# Side-chain requirements for a nanobody against a basic nuclease surface

A surface rich in lysine and arginine poses a mixed chemical problem: the charged tips need water or polar partners, while the hydrocarbon stems can be buried. The site studied here, on the Phage-Barnase-EndoU-ColicinE5/D-RelE like nuclease 2 domain-containing protein, combined such residues with nonpolar side chains and exposed loop backbone. The binder was a 125-residue nanobody. All structures and outcomes were computed, and none was confirmed by experiment.

Target sequence, possibly one domain of the protein: MNVVISKNRVPIRLTDERWVHITEEHSEMAGYYFEILETIENPEVIYKGREGEFIAVKEIEKSKYIVVIYKETSKEDGFVITSFLTKRKKQLERRPKIWEK

Starting nanobody: QVQLQESGGGLVQPGSSLRLSCAASGFTLEEYFMHWVRQAPGKGPEWVSIITPGQGLTNYATSVKGRFSISRDNPSKTLYLQMNSLRPEDSAVYYCARNFYMLSSDYGLYGDDYRGQGTQVTVSS

Computed backbone of the complex, before any changes:
């Protein structure tokens, strides 16, 4: 289990259980464990999800984006919900932007 | 129980400044995403600004960035929107909202139980 500090200064945990879930649901994520953490720490943009999730996005290759969805449960704790790769970030661009580079 | 009440709107000339206030009751202001949203006549709602729980990161719609500033005062349970360099296209009813959610489908508007009656801002030469 590893922890990174979000842009909102909250420690975000990537638990072993969530990592197993991510790779089971999004097999393309196998090998991107540390990229998930790096995207939380150094995103290009963060959008707000419907229930207050943080949706961090970073381009990792031309027109290929890593999306990391995480929740901040308090000022002192948060956790990764899920992550996936996408070529289509336009669907996210209509969400409120919490943060942008 | 949750209540939000906006104030501070008015009729002003282009280039003027206004500060909107949003009095919150029934919840702890700093524990929620807070937003400013505006709606011009005959138009759908437009998200204007956001402040996050806790640390209070802020962001703005492109149309107001650099001119508007969101802030909150947690002891007084008050959210603010400082609006500078006002333009006629800023004319709208302004609402503060808790945990506002809007997509192109507008389904986030159905959670507006947590917004006030709004305050009218009219910018006219």
């Amino acid at each position: 289990m590893n922890v990174v500090i979000s842009k909102n200064r909250v420690p975000i945990r990537l638990t072993d259980e969530r990592w197993v879930h991510i790779t089971e649901e999004h097999s393309e994520m196998a090998g991107y464990y540390f990229e998930i953490l790096e995207t939380i720490e150094n995103p290009e943009v963060i959008y707000k999800g419907r229930e207050g999730e943080f949706i961090a996005v970073k381009e990792i290759e031309k027109s290929k984006y890593i999306v990391v969805i995480y929740k901040e449960t308090s000022k002192e704790d948060g956790f990764v919900i899920t992550s996936f790769l996408t070529k289509r970030k336009k669907q996210l661009e209509r969400r409120p932007k919490i943060w942008e580079k | 129980q949750v209540q939000l009440q906006e104030s501070g709107g008015g009729l002003v000339q282009p280039g003027s400044s206004l500060r909107l206030s949003c009095a919150a009751s029934g919840f702890t202001l700093e524990e929620y995403f807070m937003h400013w949203v505006r709606q011009a006549p005959g138009k759908g709602p437009e998200w204007v600004s956001i402040i996050t729980p806790g640390q209070g990161l802020t962001n703005y719609a492109t149309s107001v960035k650099g001119r508007f500033s969101i802030s909150r005062d947690n002891p007084s349970k008050t959210l603010y929107l400082q609006m500078n360099s006002l333009r006629p296209e800023d004319s709208a009813v302004y609402y503060c909202a808790r945990n506002f959610y809007m997509l192109s489908s507008d389904y986030g508007l159905y959670g507006d139980d947590y917004r006030g009656q709004g305050t009218q801002v009219t910018v006219s030469s």

Numbering ran sequentially along each chain and followed no antibody scheme. Each candidate was made from the working design, the best at that point.

## CDR1 and CDR2 around target Ile98 and Asn8

In simulations of the complex, Phe33Met/Leu57Ile was predicted to bind far less favorably than the starting design. Phe33 in CDR1 had rested against target Lys48, Gly52, Phe54 and Ile98, and Leu57 in CDR2 against target Lys7, Asn8 and Trp99. The candidate could not be placed reliably. Both positions stayed hydrophobic, which suggested that shape mattered at one or both.

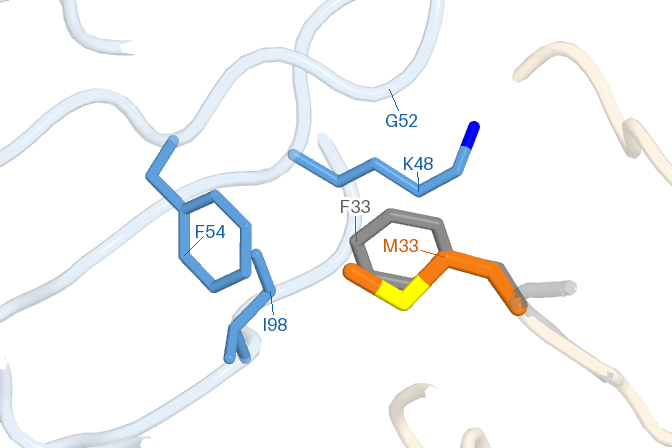
Phe33Met laid onto the earlier pose, with the old side chain gray, the new one orange, and target Lys48, Gly52, Phe54 and Ile98 blue. Dashes in these pictures mark polar contacts in a single prediction; the text goes by what most predictions agree on, which may be fewer bonds.

When Leu57Tyr/Tyr107Gln was introduced, binding was predicted to weaken greatly. Tyr107 in CDR3 had made no lasting contact, so a bulky ring crowding the site of Leu57 was the simpler explanation. With paired changes and an uncertain pose, this remained an inference.

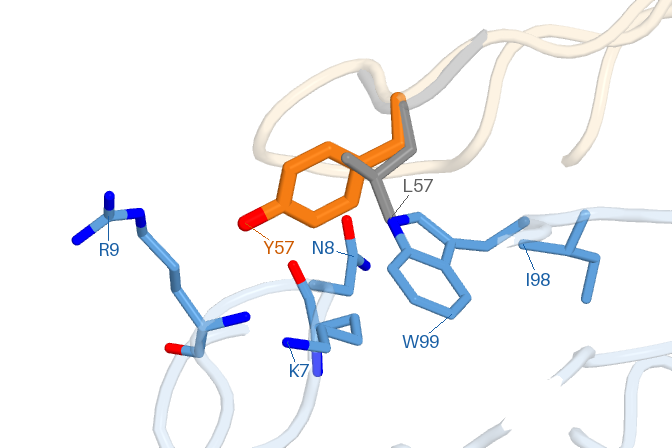
Leu57Tyr overlaid on the earlier pose, beside target Lys7, Asn8 and Trp99.

Predicted affinity for Ile50Val/Gly54Asn was sharply down. In CDR2, Ile50 had lain against target Lys48 and Ile98, while Gly54 only grazed target Lys75. No dependable pose emerged. The shorter valine may have left a gap, although the two changes were not separated.

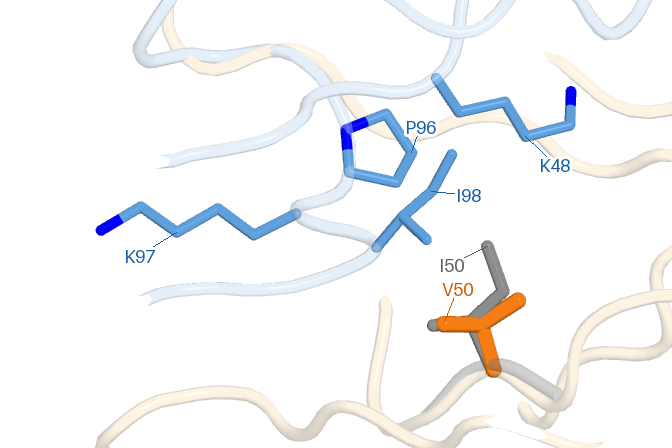
Ile50Val overlaid on the earlier pose, with target Lys48, Pro96, Lys97 and Ile98.

In the modelled complex, Pro53Thr was predicted to bind much less favorably than the working design. Pro53 had hydrogen-bonded through its backbone to target Asn8. Threonine could in principle do the same, so the loss of a defined pose may have reflected a need for proline's rigidity in CDR2.

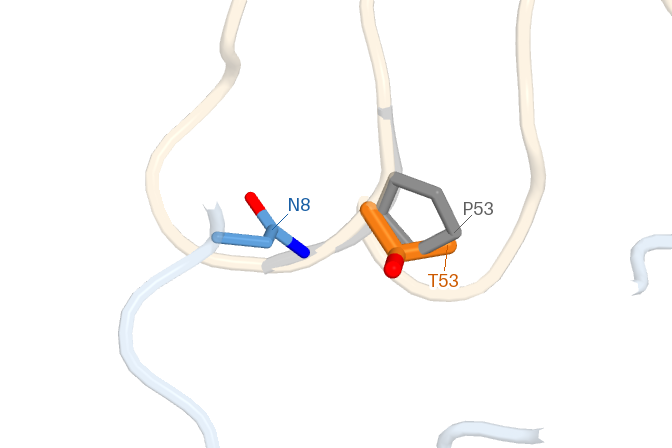
Pro53Thr overlaid on the earlier pose, next to target Asn8.

With Gln55Ser introduced, binding was predicted to improve. Gln55 in CDR2 had leaned on target Asn8 and Arg9 without hydrogen bonding. Serine gave up the arginine contact but stayed against target Asn8, bonding to both its backbone and its side chain. The short side chain apparently held its hydroxyl at a suitable distance. This candidate became the working design.

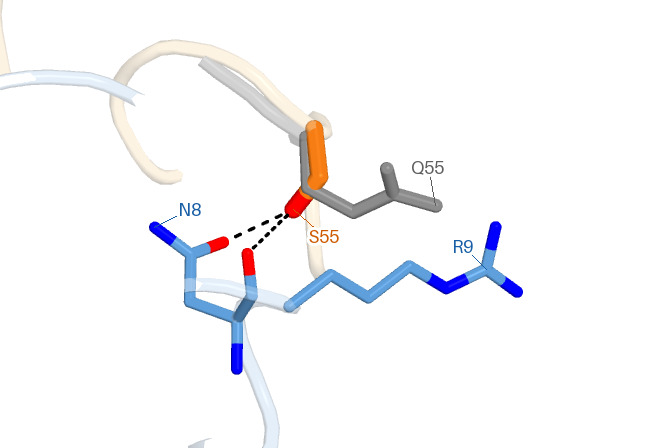
Gln55Ser with target Asn8 and Arg9.

## CDR3 at the target arginines, together with CDR2

Computed affinity fell steeply for Pro53Asn/Tyr101Asn. Tyr101 in CDR3 had lain against target Arg50 and Arg95 and hydrogen-bonded to the latter. Asparagine lacks the reach and flat face that suit tyrosine to arginine. However, replacing Pro53 had already been costly alone, so either change could have explained the unresolved pose.

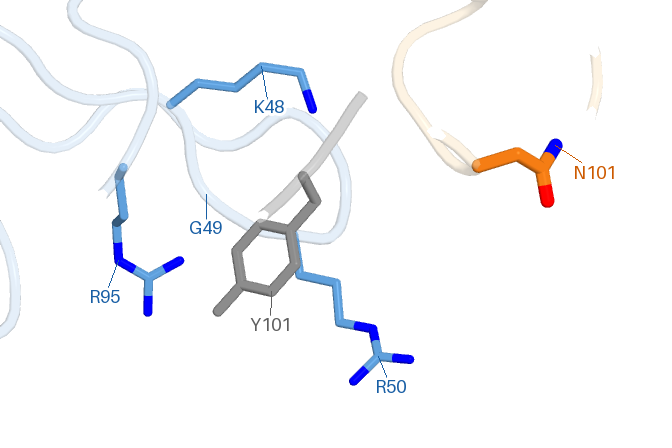
Tyr101Asn superimposed on the earlier pose, with target Lys48, Gly49, Arg50 and Arg95.

In simulations, Ser55Gly/Tyr101Phe was predicted to bind far less favorably than the working design. Each change removed a hydroxyl, one from the contact with target Asn8 and the other from that with target Arg95. Retaining the aromatic ring did not preserve a reliable pose, and lost hydrogen bonding was a plausible cause.

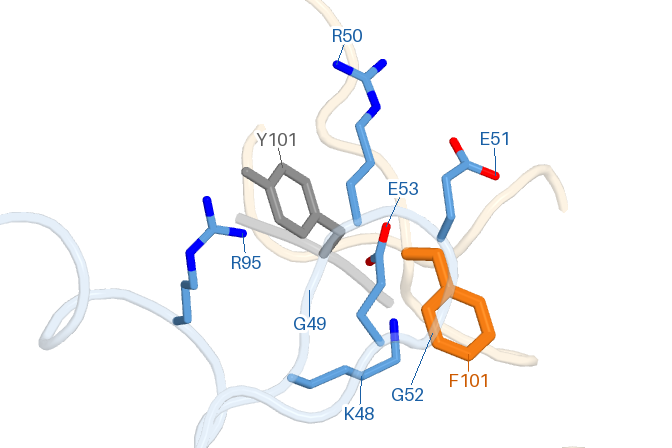
Tyr101Phe superimposed on the earlier pose, with target Lys48 through Glu53 and Arg95.

Introducing Asn59Gln/Tyr101Phe was expected to weaken binding severely. Asn59 in CDR2 had contacted target Lys97 and Ile98, with hydrogen bonds to the target's Lys97 backbone and Glu100. Glutamine's extra methylene may have displaced the amide, but the geometry was uncertain and the missing Tyr101 hydroxyl could also have been responsible.

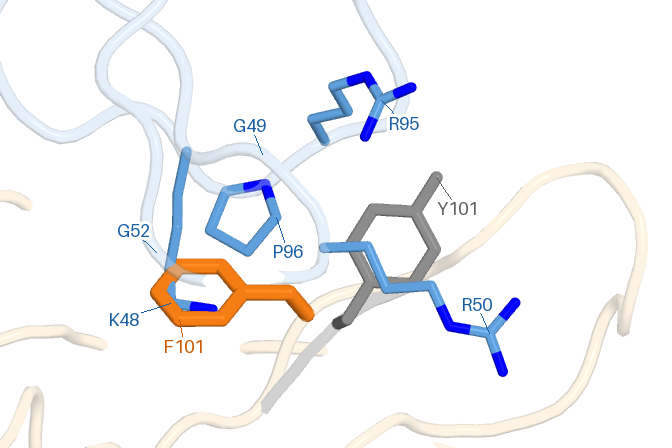
Tyr101Phe superimposed on the earlier pose, near target Arg50, Arg95 and Pro96.

## The polar contacts of target Asn8

Predicted affinity for Thr52Val/Ser55Asn was far lower. Thr52 and Ser55 in CDR2 had both hydrogen-bonded to target Asn8. Valine has no polar group and asparagine carries its own farther out than serine, so both contacts may have suffered. No trustworthy pose was available to check this.

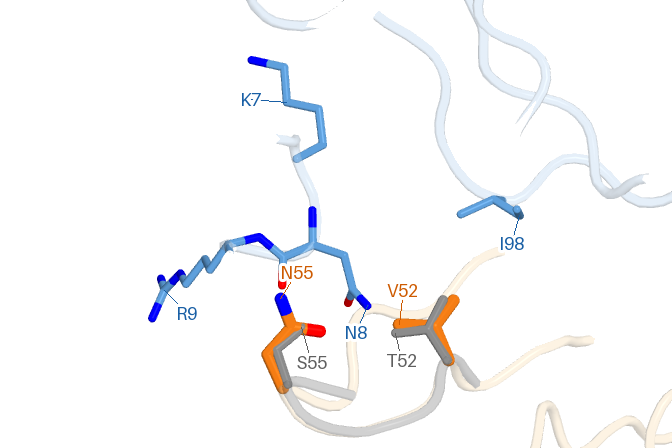
Thr52Val/Ser55Asn laid onto the earlier pose, with target Lys7, Asn8, Arg9 and Ile98.

Modelled alone, Thr52Val was also expected to bind much less favorably than the working design. The change swapped a hydroxyl for a methyl of similar size and left the nanobody without a clear placement. In this setting, the hydrogen bond to target Asn8 appeared important.

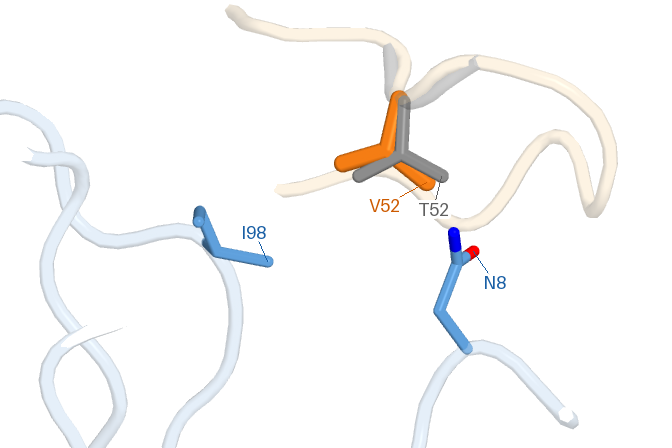
Thr52Val laid onto the earlier pose, with target Asn8 and Ile98.

When Ser55Asn/Met102Leu was introduced, predicted binding weakened greatly. Met102 in CDR3 had only brushed target Arg94, Arg95 and Pro96. Disturbance of the bonds from Ser55 to target Asn8 was therefore the likelier reason for the uncertain pose, although leucine might have altered CDR3.

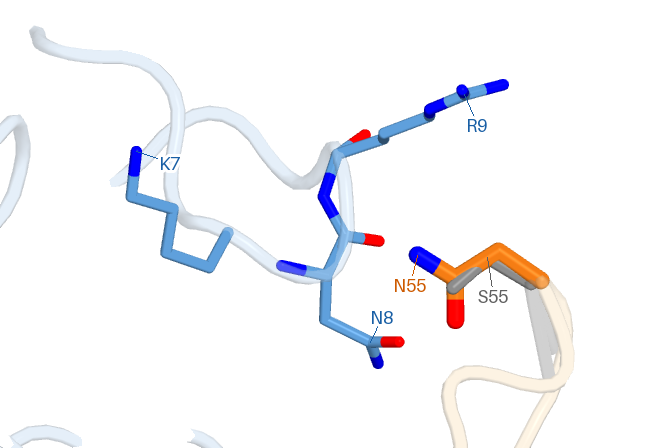
Ser55Asn laid onto the earlier pose, beside target Lys7, Asn8 and Arg9.

## The target segment from Arg94 to Glu100

Computed affinity for Asn59Glu/Tyr101Glu was sharply down. Acids might seem suited to a basic surface, yet no stable placement was found. Glu59 would have faced the like charge of target Glu100 with no side-chain hydrogen bond donor, and Glu101 lacked the ring that had met the target arginines.

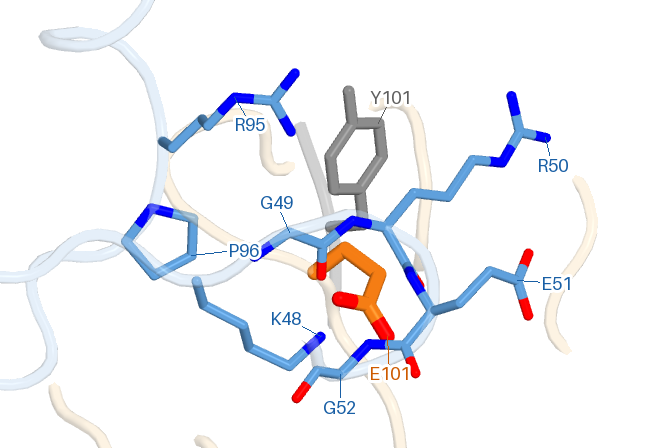
Tyr101Glu overlaid on the earlier pose, near target Lys48, Arg50, Glu51 and Arg95.

In simulations, Asn59Thr was predicted to bind far less favorably than the working design. This single change was enough to leave the pose in doubt. Threonine is polar but shorter and branched, and it probably could not bridge the target's Lys97 backbone and Glu100 as the amide had.

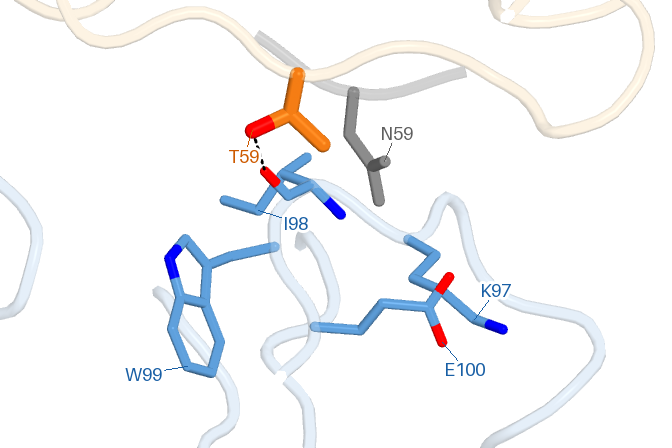
Asn59Thr with target Lys97, Ile98, Trp99 and Glu100.

With Asn59Tyr/Ser104Glu introduced, binding was predicted to become much weaker. Ser104 in CDR3 had touched target Arg94, a possible partner for glutamate, but no reliable pose supported a salt bridge. Any benefit may have been outweighed by exchanging the compact Asn59 amide for a large ring.

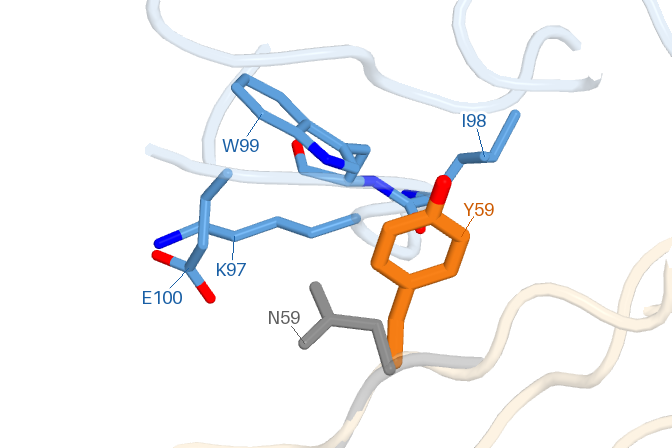
Asn59Tyr overlaid on the earlier pose, with target Lys97 through Glu100.

Predicted affinity dropped heavily for Asn59Ile/Ser105Leu. Isoleucine could not reproduce the side-chain hydrogen bonds of Asn59, whereas Ser105 in CDR3 had scarcely reached target Arg94. The poorly defined complex again suggested a need for the amide, without excluding an effect of leucine. The working design still carried only Gln55Ser.

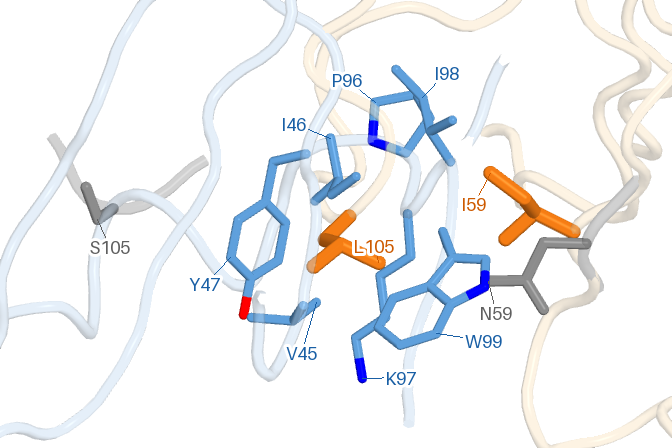
Asn59Ile/Ser105Leu overlaid on the earlier pose, with target Val45 through Tyr47 and Pro96 through Trp99.

## The central patch and the edge at target Lys75

In the modelled complex, Thr52Val/Gly54Tyr was predicted to bind more favorably than the working design. Val52 lost the hydrogen bond to target Asn8 but nestled against that residue and the target's nonpolar Phe54 and Ile98. The binder's Tyr54 lay against target Lys75, which glycine had hardly reached, and Asn99 in CDR3 gained a hydrogen bond to the backbone of target Arg50.

Because Thr52Val alone had fared far worse in the same background, adding Gly54Tyr accounted for the reversal. Its ring may have steadied CDR2 against the lysine enough for valine to pack productively. Whether valine was preferable to threonine beside that ring was not tested. Both changes were carried forward.

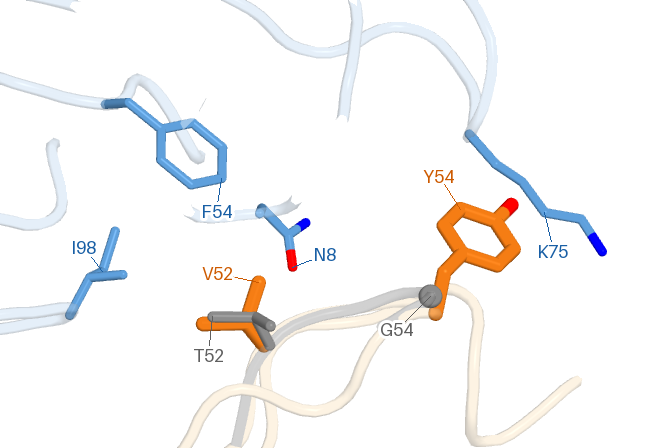
Thr52Val/Gly54Tyr with target Asn8, Phe54, Lys75 and Ile98.

Introducing Leu57Phe/Asn59His was predicted to weaken binding greatly. Rings replaced both the leucine beside target Lys7, Asn8 and Trp99 and the amide bonded to target Lys97 and Glu100. The pose was unreliable, and either ring may have fitted poorly despite retaining some of the original chemistry.

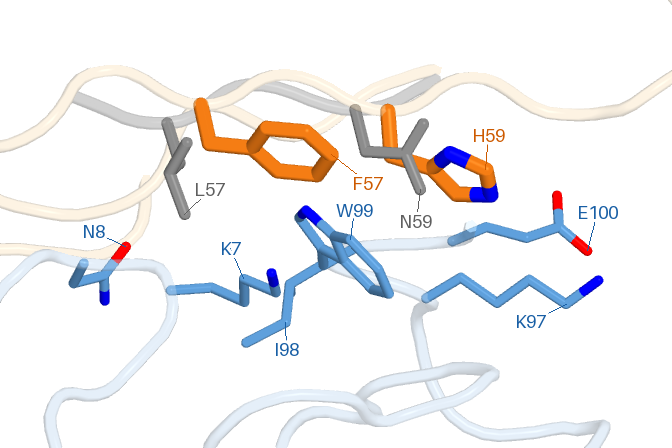
Leu57Phe/Asn59His with target Lys7, Asn8 and Lys97 through Glu100.

Computed affinity for Phe33Leu/Phe100Met was far below that of the working design. Phe100 in CDR3 had bonded to target Lys48 through its backbone, which methionine could also supply. Loss of the broad Phe33 ring against target Phe54 and Ile98 seemed the likelier cause of the doubtful pose, though Phe100 might also have supported its loop.

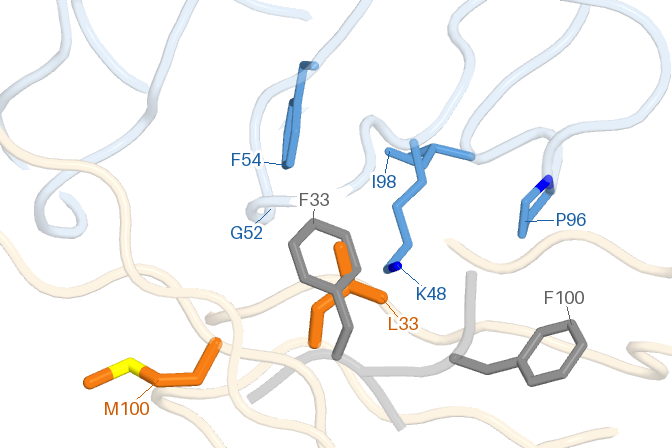
Phe33Leu/Phe100Met with target Lys48, Gly52, Phe54, Pro96 and Ile98.

In simulations, Ser55Tyr/Tyr107Asp was predicted to bind more favorably than the working design. Tyr55 traded serine's hydrogen bond to target Asn8 for wider packing across target Asn8, Arg9, Val10 and Lys75, and the binder's Leu57 gained a backbone hydrogen bond to that same asparagine. Tyr107 had only skimmed target Arg94, and Asp107 made no persistent contact. The contacts pointed to Tyr55, but a longer-range benefit from negative charge near a basic surface was also possible. Both changes were kept.

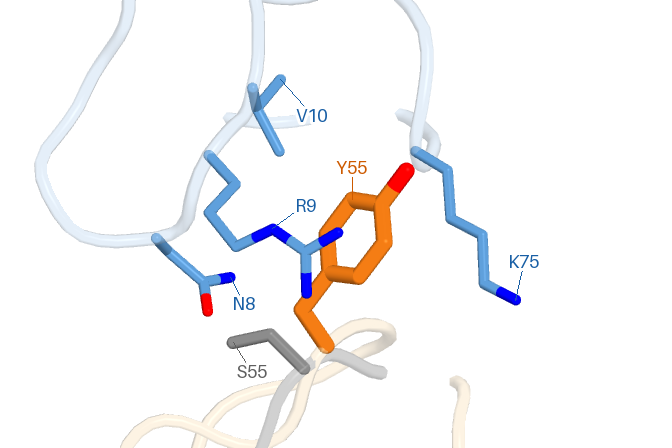
Ser55Tyr with target Asn8, Arg9, Val10 and Lys75.

## The whole interface

This last candidate was the best overall. It differed from the start by Thr52Val/Gly54Tyr/Gln55Tyr/Tyr107Asp and was predicted to bind far more favorably, with a confidently modelled interface.

Final nanobody: QVQLQESGGGLVQPGSSLRLSCAASGFTLEEYFMHWVRQAPGKGPEWVSIIVPYYGLTNYATSVKGRFSISRDNPSKTLYLQMNSLRPEDSAVYYCARNFYMLSSDDGLYGDDYRGQGTQVTVSS

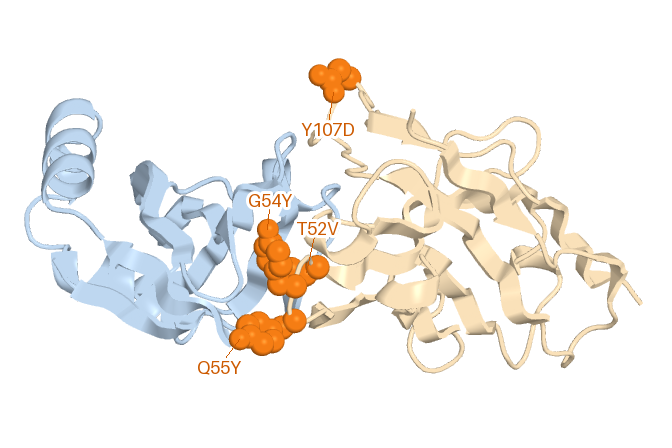
The final complex, with the target pale blue, the binder pale orange and the side chains that differ from the start as orange spheres.

The predictions favored a binder that kept a closely fitted nonpolar center: aromatic Phe33 and aliphatic Ile50 over target Lys48 and Ile98, with Leu57 beside target Trp99. Single changes gave the clearest support for proline at binder position 53 and asparagine at 59. Tyr101 was retained against target Arg50, although it was only ever replaced alongside another change. The binder's His35, Trp47, Lys65 and Asn99 also made contacts but were never varied.

The room for predicted gains lay mainly in CDR2. Position 55 accepted either a short hydrogen-bonding serine or, in the final combination, a broadly packing tyrosine. Tyrosine at 54 covered target Lys75, and valine at 52 was favored only in its company. The predictions argued against removing the Thr52 hydroxyl without that support, placing acids at both 59 and 101 merely because the target was basic, or treating similar hydrophobic side chains as interchangeable at 33, 50 and 57.